Nanobody replacements against a branched-chain alpha-keto acid dehydrogenase E2 subunit

The target is the E2 subunit of branched-chain alpha-keto acid dehydrogenase from Roseobacteraceae, possibly a single domain of it: MADEIEILGLGPHGLHLSLGPVTALAPKSLLEREMGTVTEARAMEWAAAQKTELEGALTTLINGGTPQAPFDEMTLETET

The starting nanobody, numbered sequentially like the target, is: QVQLQESGGGLVQAGGSLKLSCTASGLISDISLMGWFRQIARKKREFVASISIKRGKTNYLDSVKGRFIISRDDAKNTLYLQMNSLKPEDTAVYYCAAIRIDTDGGSLDIDAYWGQGTQVTVSS

Structure prediction before any mutation:
Amino acid sequence: MADEIEILGLGPHGLHLSLGPVTALAPKSLLEREMGTVTEARAMEWAAAQKTELEGALTTLINGGTPQAPFDEMTLETET
Amino acid sequence: QVQLQESGGGLVQAGGSLKLSCTASGLISDISLMGWFRQIARKKREFVASISIKRGKTNYLDSVKGRFIISRDDAKNTLYLQMNSLKPEDTAVYYCAAIRIDTDGGSLDIDAYWGQGTQVTVSS
Repeated sequence: MADEIEILGLGPHGLHLSLGPVTALAPKSLLEREMGTVTEARAMEWAAAQKTELEGALTTLINGGTPQAPFDEMTLETET
Repeated sequence: QVQLQESGGGLVQAGGSLKLSCTASGLISDISLMGWFRQIARKKREFVASISIKRGKTNYLDSVKGRFIISRDDAKNTLYLQMNSLKPEDTAVYYCAAIRIDTDGGSLDIDAYWGQGTQVTVSS
């Protein structure tokens, strides 16, 4: 079974994502750089267009590395 | 499969210290990340600290930074959480967790494993 990026939604600190049991945050500062004015629709669209790249970024985070731009400010959040 | 066994919980006065341990066994070679979560009464389980296995990068919940220290003994396959300056708000069941990444066959499979938990009670 292959895990895929799930886009959980925009919260007060940024966009929440999951990859299997792991959750991560794309912070507001990252989203502002990418799209300017941040709305849930724009954030969801941004993430949906880059699911493969987000998978790579999250696996890099799980391994303790720093993802490449534009994902370099992403962090692991609450791991379930 | 991965089995996790916690120990070191107990009752301690506010301001005191405890050190939690978590020993991993089974298919541990592909573990990428280990961490601690806690379940505070009437709240969802929350992240406390993590450490990546290969690079040793640590992350902490803001409210525990400077008080809790995560570490790992690779030779014993044991994860530690040193908890200092404990507060009543730290009272919870603490769970060890491990994340395996399996990329065999070109598919990305990420699995989480959990211990049974150890109670930490901080009295005022």

All structures and changes in binding described here come from computation, not experiment.

With the starting nanobody as parent, what does L33->N in CDR1 do?

Result: It is expected to hurt greatly. The parent's L33 rests against target I62, whereas the mutant cannot be placed reliably on the target. Asparagine is similar in size but polar, and probably makes a poor partner for isoleucine.

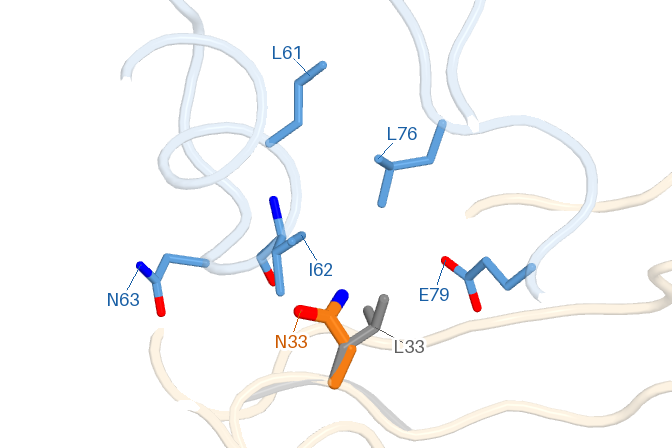
L33->N, overlaid on the parent's pose near target I62 and L76, with the old side chain gray, the new one orange and target residues blue. These views use one predicted model apiece and draw its polar contacts as dashes; the text follows the consensus of the predictions, so the two can differ.

How does L108->W in CDR3 fare?

Result: A large loss is expected, and the binding position becomes uncertain. Binder L108 makes a backbone-to-backbone hydrogen bond with target D3 and lies against target L19 and T59. Tryptophan is also hydrophobic, but may be too bulky for this space.

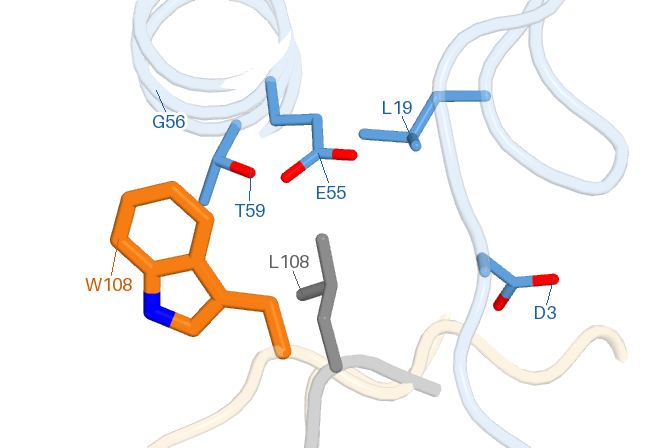
L108->W with target D3, L19 and T59.

What follows from S52->D/I101->L, in CDR2 and CDR3?

Result: The pair is expected to hurt badly. Binder S52 grazes target I62, N63 and G64, and binder I101 contacts target I62, but the mutant has no dependable placement. Either the new charge or the shifted branch point of leucine could be responsible.

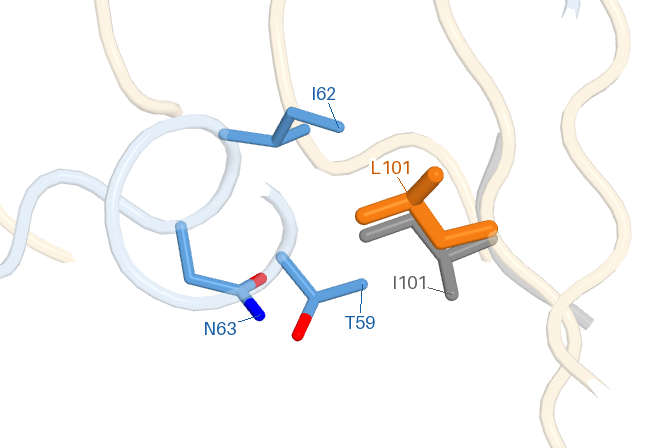
I101->L, overlaid on the parent's pose near target T59, I62 and N63.

What about S52->D/S107->G?

Result: This too is expected to hurt greatly, with no trustworthy model of the complex. Binder S107, in CDR3, only brushes target A2. Suspicion falls on the aspartate shared with the previous mutant, since partly burying a charge is costly. It is never tried alone, however, and glycine could also loosen the loop.

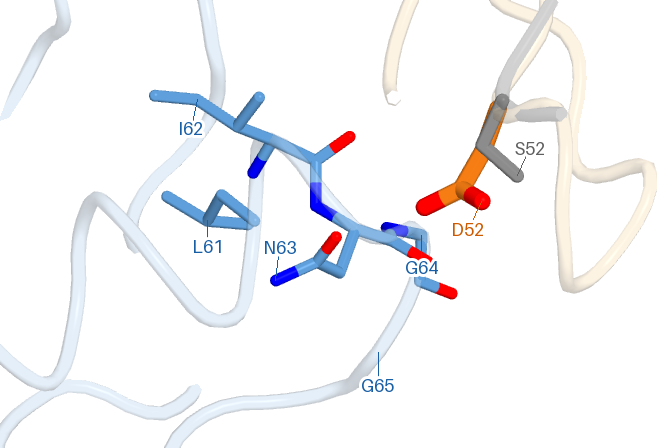
S52->D, overlaid on the parent's pose near target I62, N63 and G64.

What is the effect of R55->Q in CDR2?

Result: It is expected to make little difference, and the parent stays. Binder R55 hydrogen-bonds to the backbone of target N63 and lies along target G64 and G65. Glutamine only skims these residues, which suggests that the arginine's charge and hydrogen bond are dispensable.

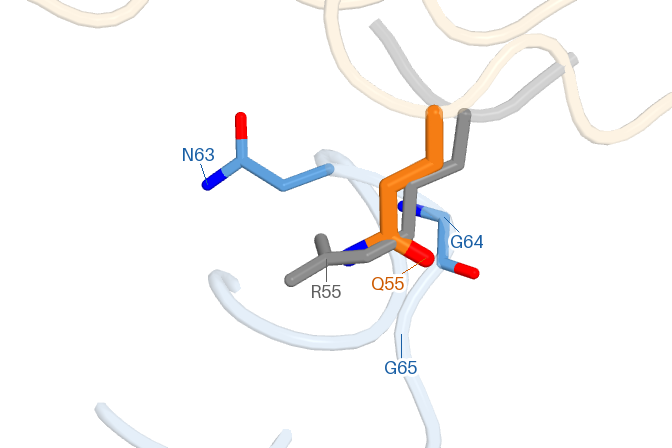
R55->Q with target N63, G64 and G65.

How does L33->V compare with the parent?

Result: It is expected to hurt, though less than asparagine. The mutant's placement is again uncertain. Valine keeps the hydrophobic character but is shorter, so reaching target I62 may require leucine's length as well.

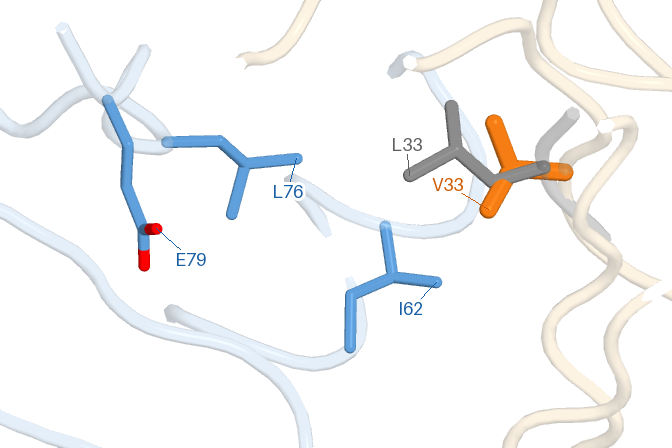
L33->V with target I62, L76 and E79.

What happens with S50->A/I101->F?

Result: The pair is expected to hurt substantially, leaving no reliable binding position. Binder S50, in CDR2, has no consistent target contact, while I101 meets target I62. Crowding by the phenylalanine ring is plausible, but an effect of alanine on the nanobody itself cannot be excluded.

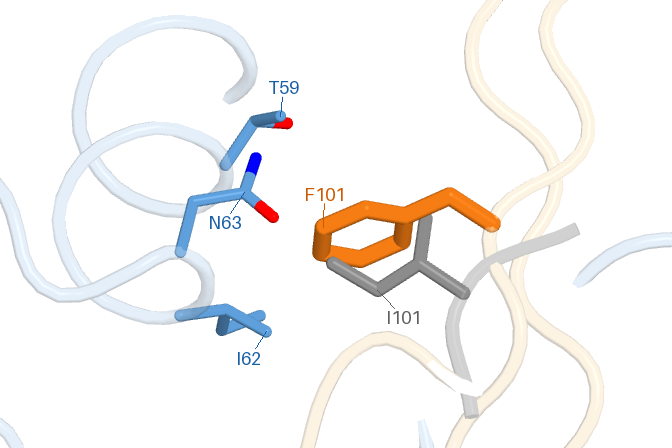
I101->F with target T59, I62 and N63.

What does R55->G/A112->F do?

Result: A large drop in binding is expected, and the complex cannot be modelled with confidence. Glycine removes the binder side chain beside target N63 to G65, while phenylalanine adds bulk where A112, in CDR3, meets target P21. Their effects cannot be separated.

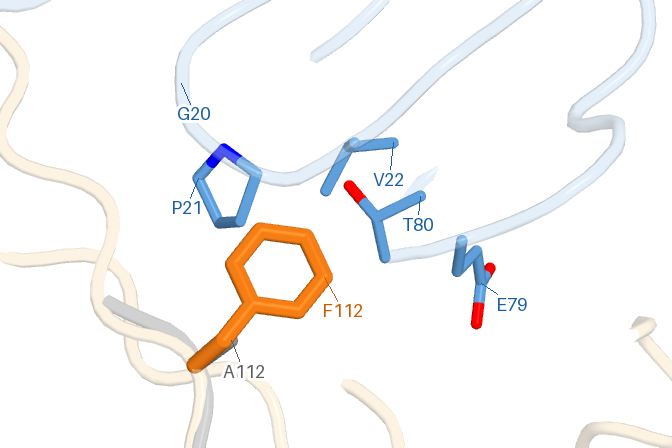
A112->F, overlaid on the parent's pose near target G20, P21 and V22.

How does S32->N in CDR1 fare?

Result: It is expected to help, and the mutant becomes the parent. Like serine, asparagine hydrogen-bonds to target N63, and binder I110 gains contact with target I62. The longer side chain, able to both donate and accept hydrogen bonds, may let the loops settle more snugly against this helical stretch.

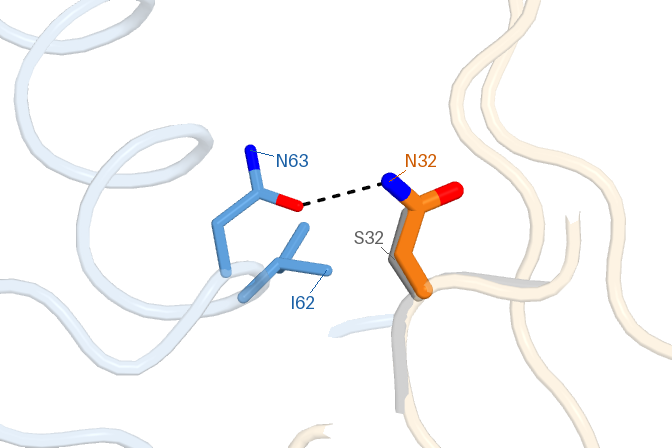
S32->N with target I62 and N63.

What comes of I101->Y/I110->K, both in CDR3?

Result: Together they are expected to hurt severely. Binder I101 contacts target T59 and I62, while I110 touches target L19, P21 and I62 and hydrogen-bonds through its backbone to target D3. The mutant has no credible placement. Bulk at 101, a charge among hydrophobic neighbours at 110, or both could explain the loss.

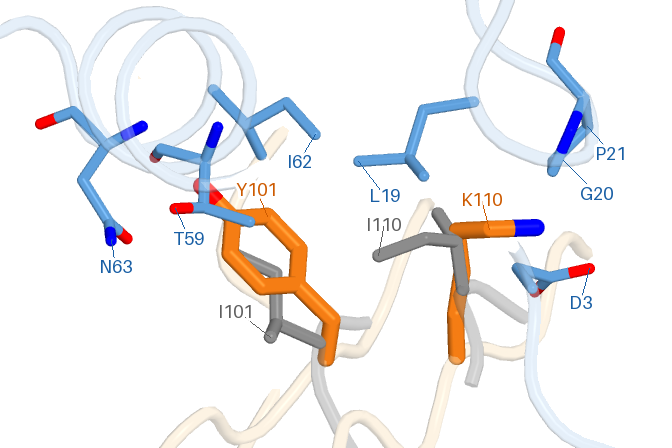
I101->Y/I110->K, overlaid on the parent's pose near target L19, P21, T59 and I62.

What is the effect of S52->A/D109->S?

Result: This pair is expected to help, and both replacements carry forward. Alanine keeps serine's light contact with target I62 to G64. In CDR3, D109 sits near the like-charged target D3, whereas neutral S109 just brushes target M1 and D3. Relief of repulsion is a reasonable explanation, although neither replacement is tested alone.

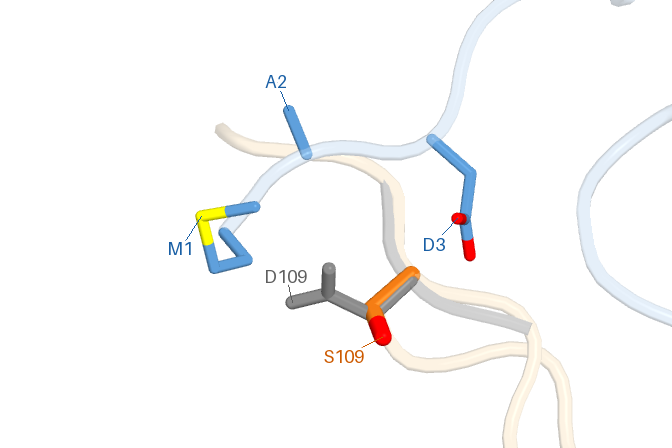
D109->S with target M1, A2 and D3.

What does I101->V do to this parent?

Result: It is expected to hurt. Valine keeps contact with target I62 but loses target T59, and binder I110 also loses target I62. Binder L33 gains target L76 and I110 gains side contact with target D3, apparently without compensating. In these surroundings, the shorter side chain may leave a gap.

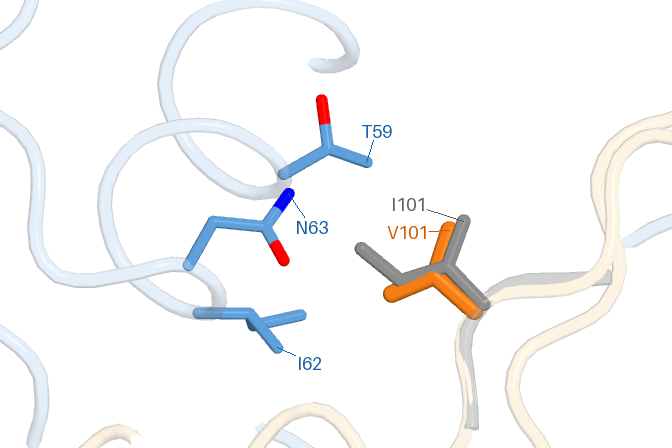
I101->V with target T59, I62 and N63.

How does I110->Y fare?

Result: It is expected to help, making this the new parent. Tyrosine lies across target D3, L19, G20 and P21, though isoleucine's contact with target I62 and its backbone hydrogen bond are no longer seen. Binder F37, A52 and L61 gain target P21, N63 and T80 respectively, while binder F47 and L108 lose target T78 and T59. A broad ring may suit the surface around target G20, which has no side chain, but the whole interface adjusts.

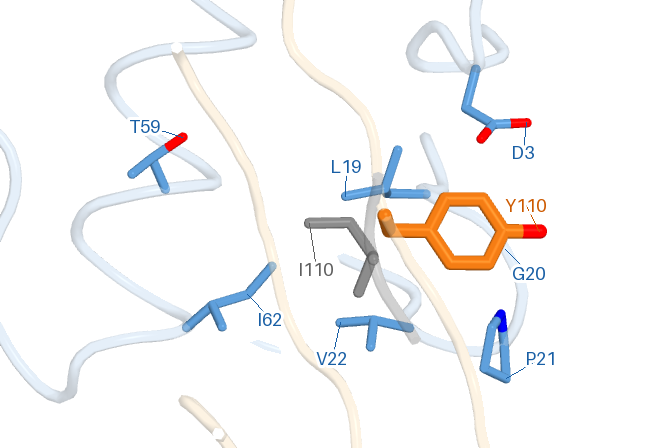
I110->Y with target D3, L19, G20 and P21.

What happens with R55->L/I101->V?

Result: The combination is expected to help, and it becomes the parent. Leucine keeps the contact with target G64 that R55 makes by this stage. Valine now touches target L19 as well as T59 and I62. Binder T103 gains target T59 and L108 gains target E4, while Y110 loses target P21. Since valine alone is unfavorable in the earlier parent, leucine may supply the gain, or Y110 may have changed the space available at 101.

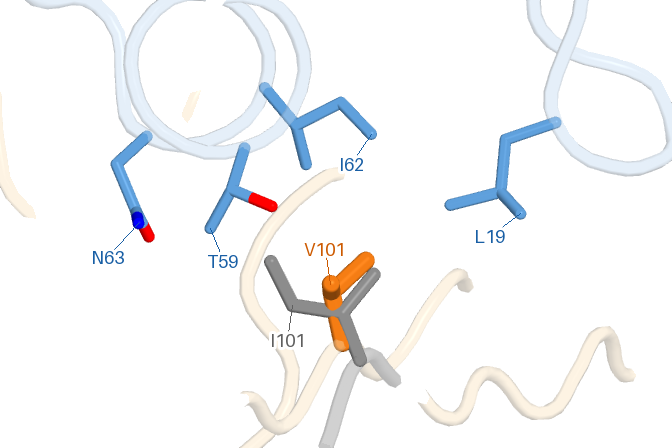
I101->V with target L19, T59, I62 and N63.

What does S107->Y do?

Result: Binding is expected to stay about the same, so serine is kept. Tyrosine turns a glancing touch on target A2 into fuller contact. Covering a small residue near the end of the target chain seems to add little.

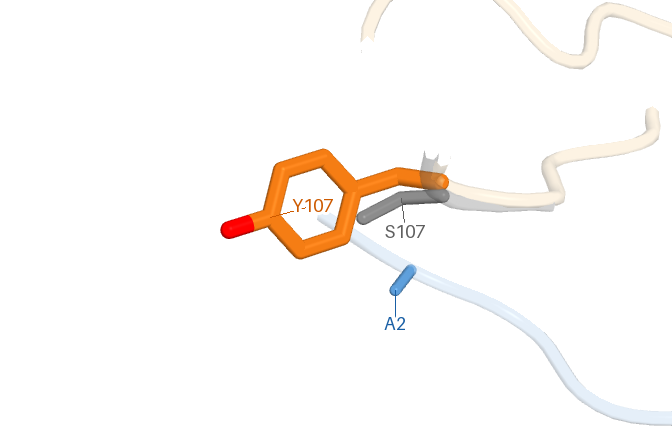
S107->Y with target A2.

How does Y110->F compare with the parent?

Result: It is expected to hurt. In this parent, Y110 has a backbone hydrogen bond to target D3 and contacts target D3, L19 and G20. Phenylalanine loses D3, keeps L19 and G20, and adds target A2, P21 and V22. Binder N32 gains contact with target N63, but binder I99, V101 and T103 lose target P21, L19 and T59 respectively. The hydroxyl may help position the ring, although no hydrogen bond of its own is seen.

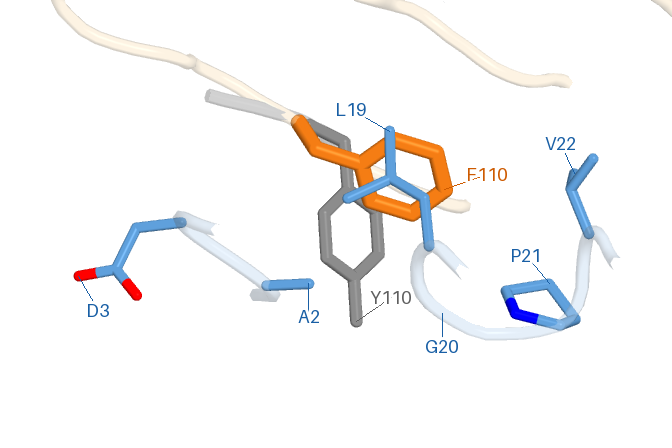
Y110->F with target D3, L19, G20 and P21.

What follows from L108->G/S109->A?

Result: The pair is expected to hurt greatly. Binder L108 pairs its backbone with target D3 and fits against target D3, E4, L19 and E55. Glycine only grazes them, and both it and Y110 lack the parent's backbone hydrogen bonds to D3. Alanine, like serine, merely brushes target D3. Losing leucine is thus the likelier cause, though it is not isolated.

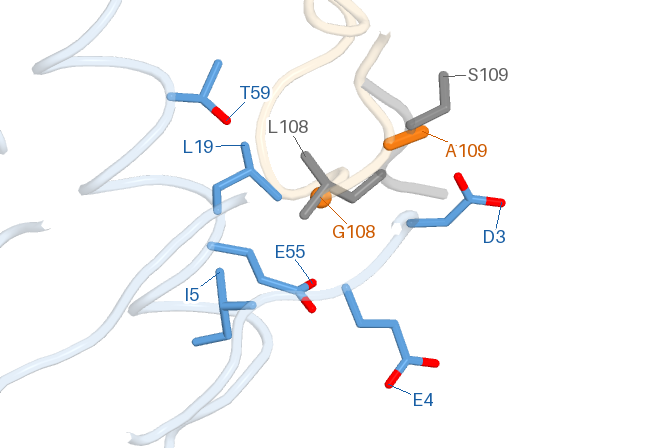
L108->G/S109->A with target D3, E4, L19 and E55.

The best design overall carries S32->N/S52->A/R55->L/I101->V/D109->S/I110->Y. It has a confidently modelled interface and is predicted to bind far better than the start: QVQLQESGGGLVQAGGSLKLSCTASGLISDINLMGWFRQIARKKREFVASIAIKLGKTNYLDSVKGRFIISRDDAKNTLYLQMNSLKPEDTAVYYCAAIRVDTDGGSLSYDAYWGQGTQVTVSS

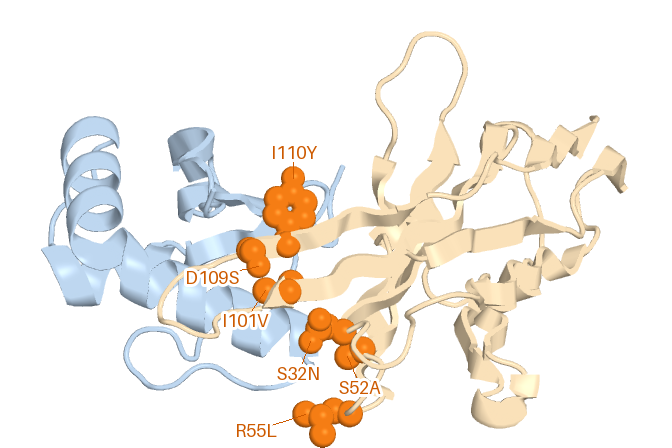
The final complex, with the target pale blue, the binder pale orange and side chains that differ from the start shown as orange spheres.

The predictions favor a binder whose CDR3 covers target L19 to V22, T59 and I62 with well-fitted, largely hydrophobic side chains while hydrogen-bonding through its backbone to target D3. That means leucine at binder 108, tyrosine at 110 and a compact branched residue at 101, with valine favored only in the company of L55 and Y110. Binder I99, A112 and framework F37 and W114 surround target P21. Framework E46, L61 and D62 meet target T78 to T80, though their importance is untested.

Around target I62 to G64, the predictions favor leucine at binder 33, asparagine at 32 for hydrogen bonding to target N63, and a small neutral residue at 52. Binder 55 needs no positive charge, and 107 gains little from bulk. They disfavor a shorter or polar residue at 33, tryptophan at 108 and phenylalanine in place of Y110. On the weaker evidence of paired replacements, they also argue against aspartate at 52 or 109, glycine at 55 or 108, lysine at 110 and aromatic rings at 101 or 112.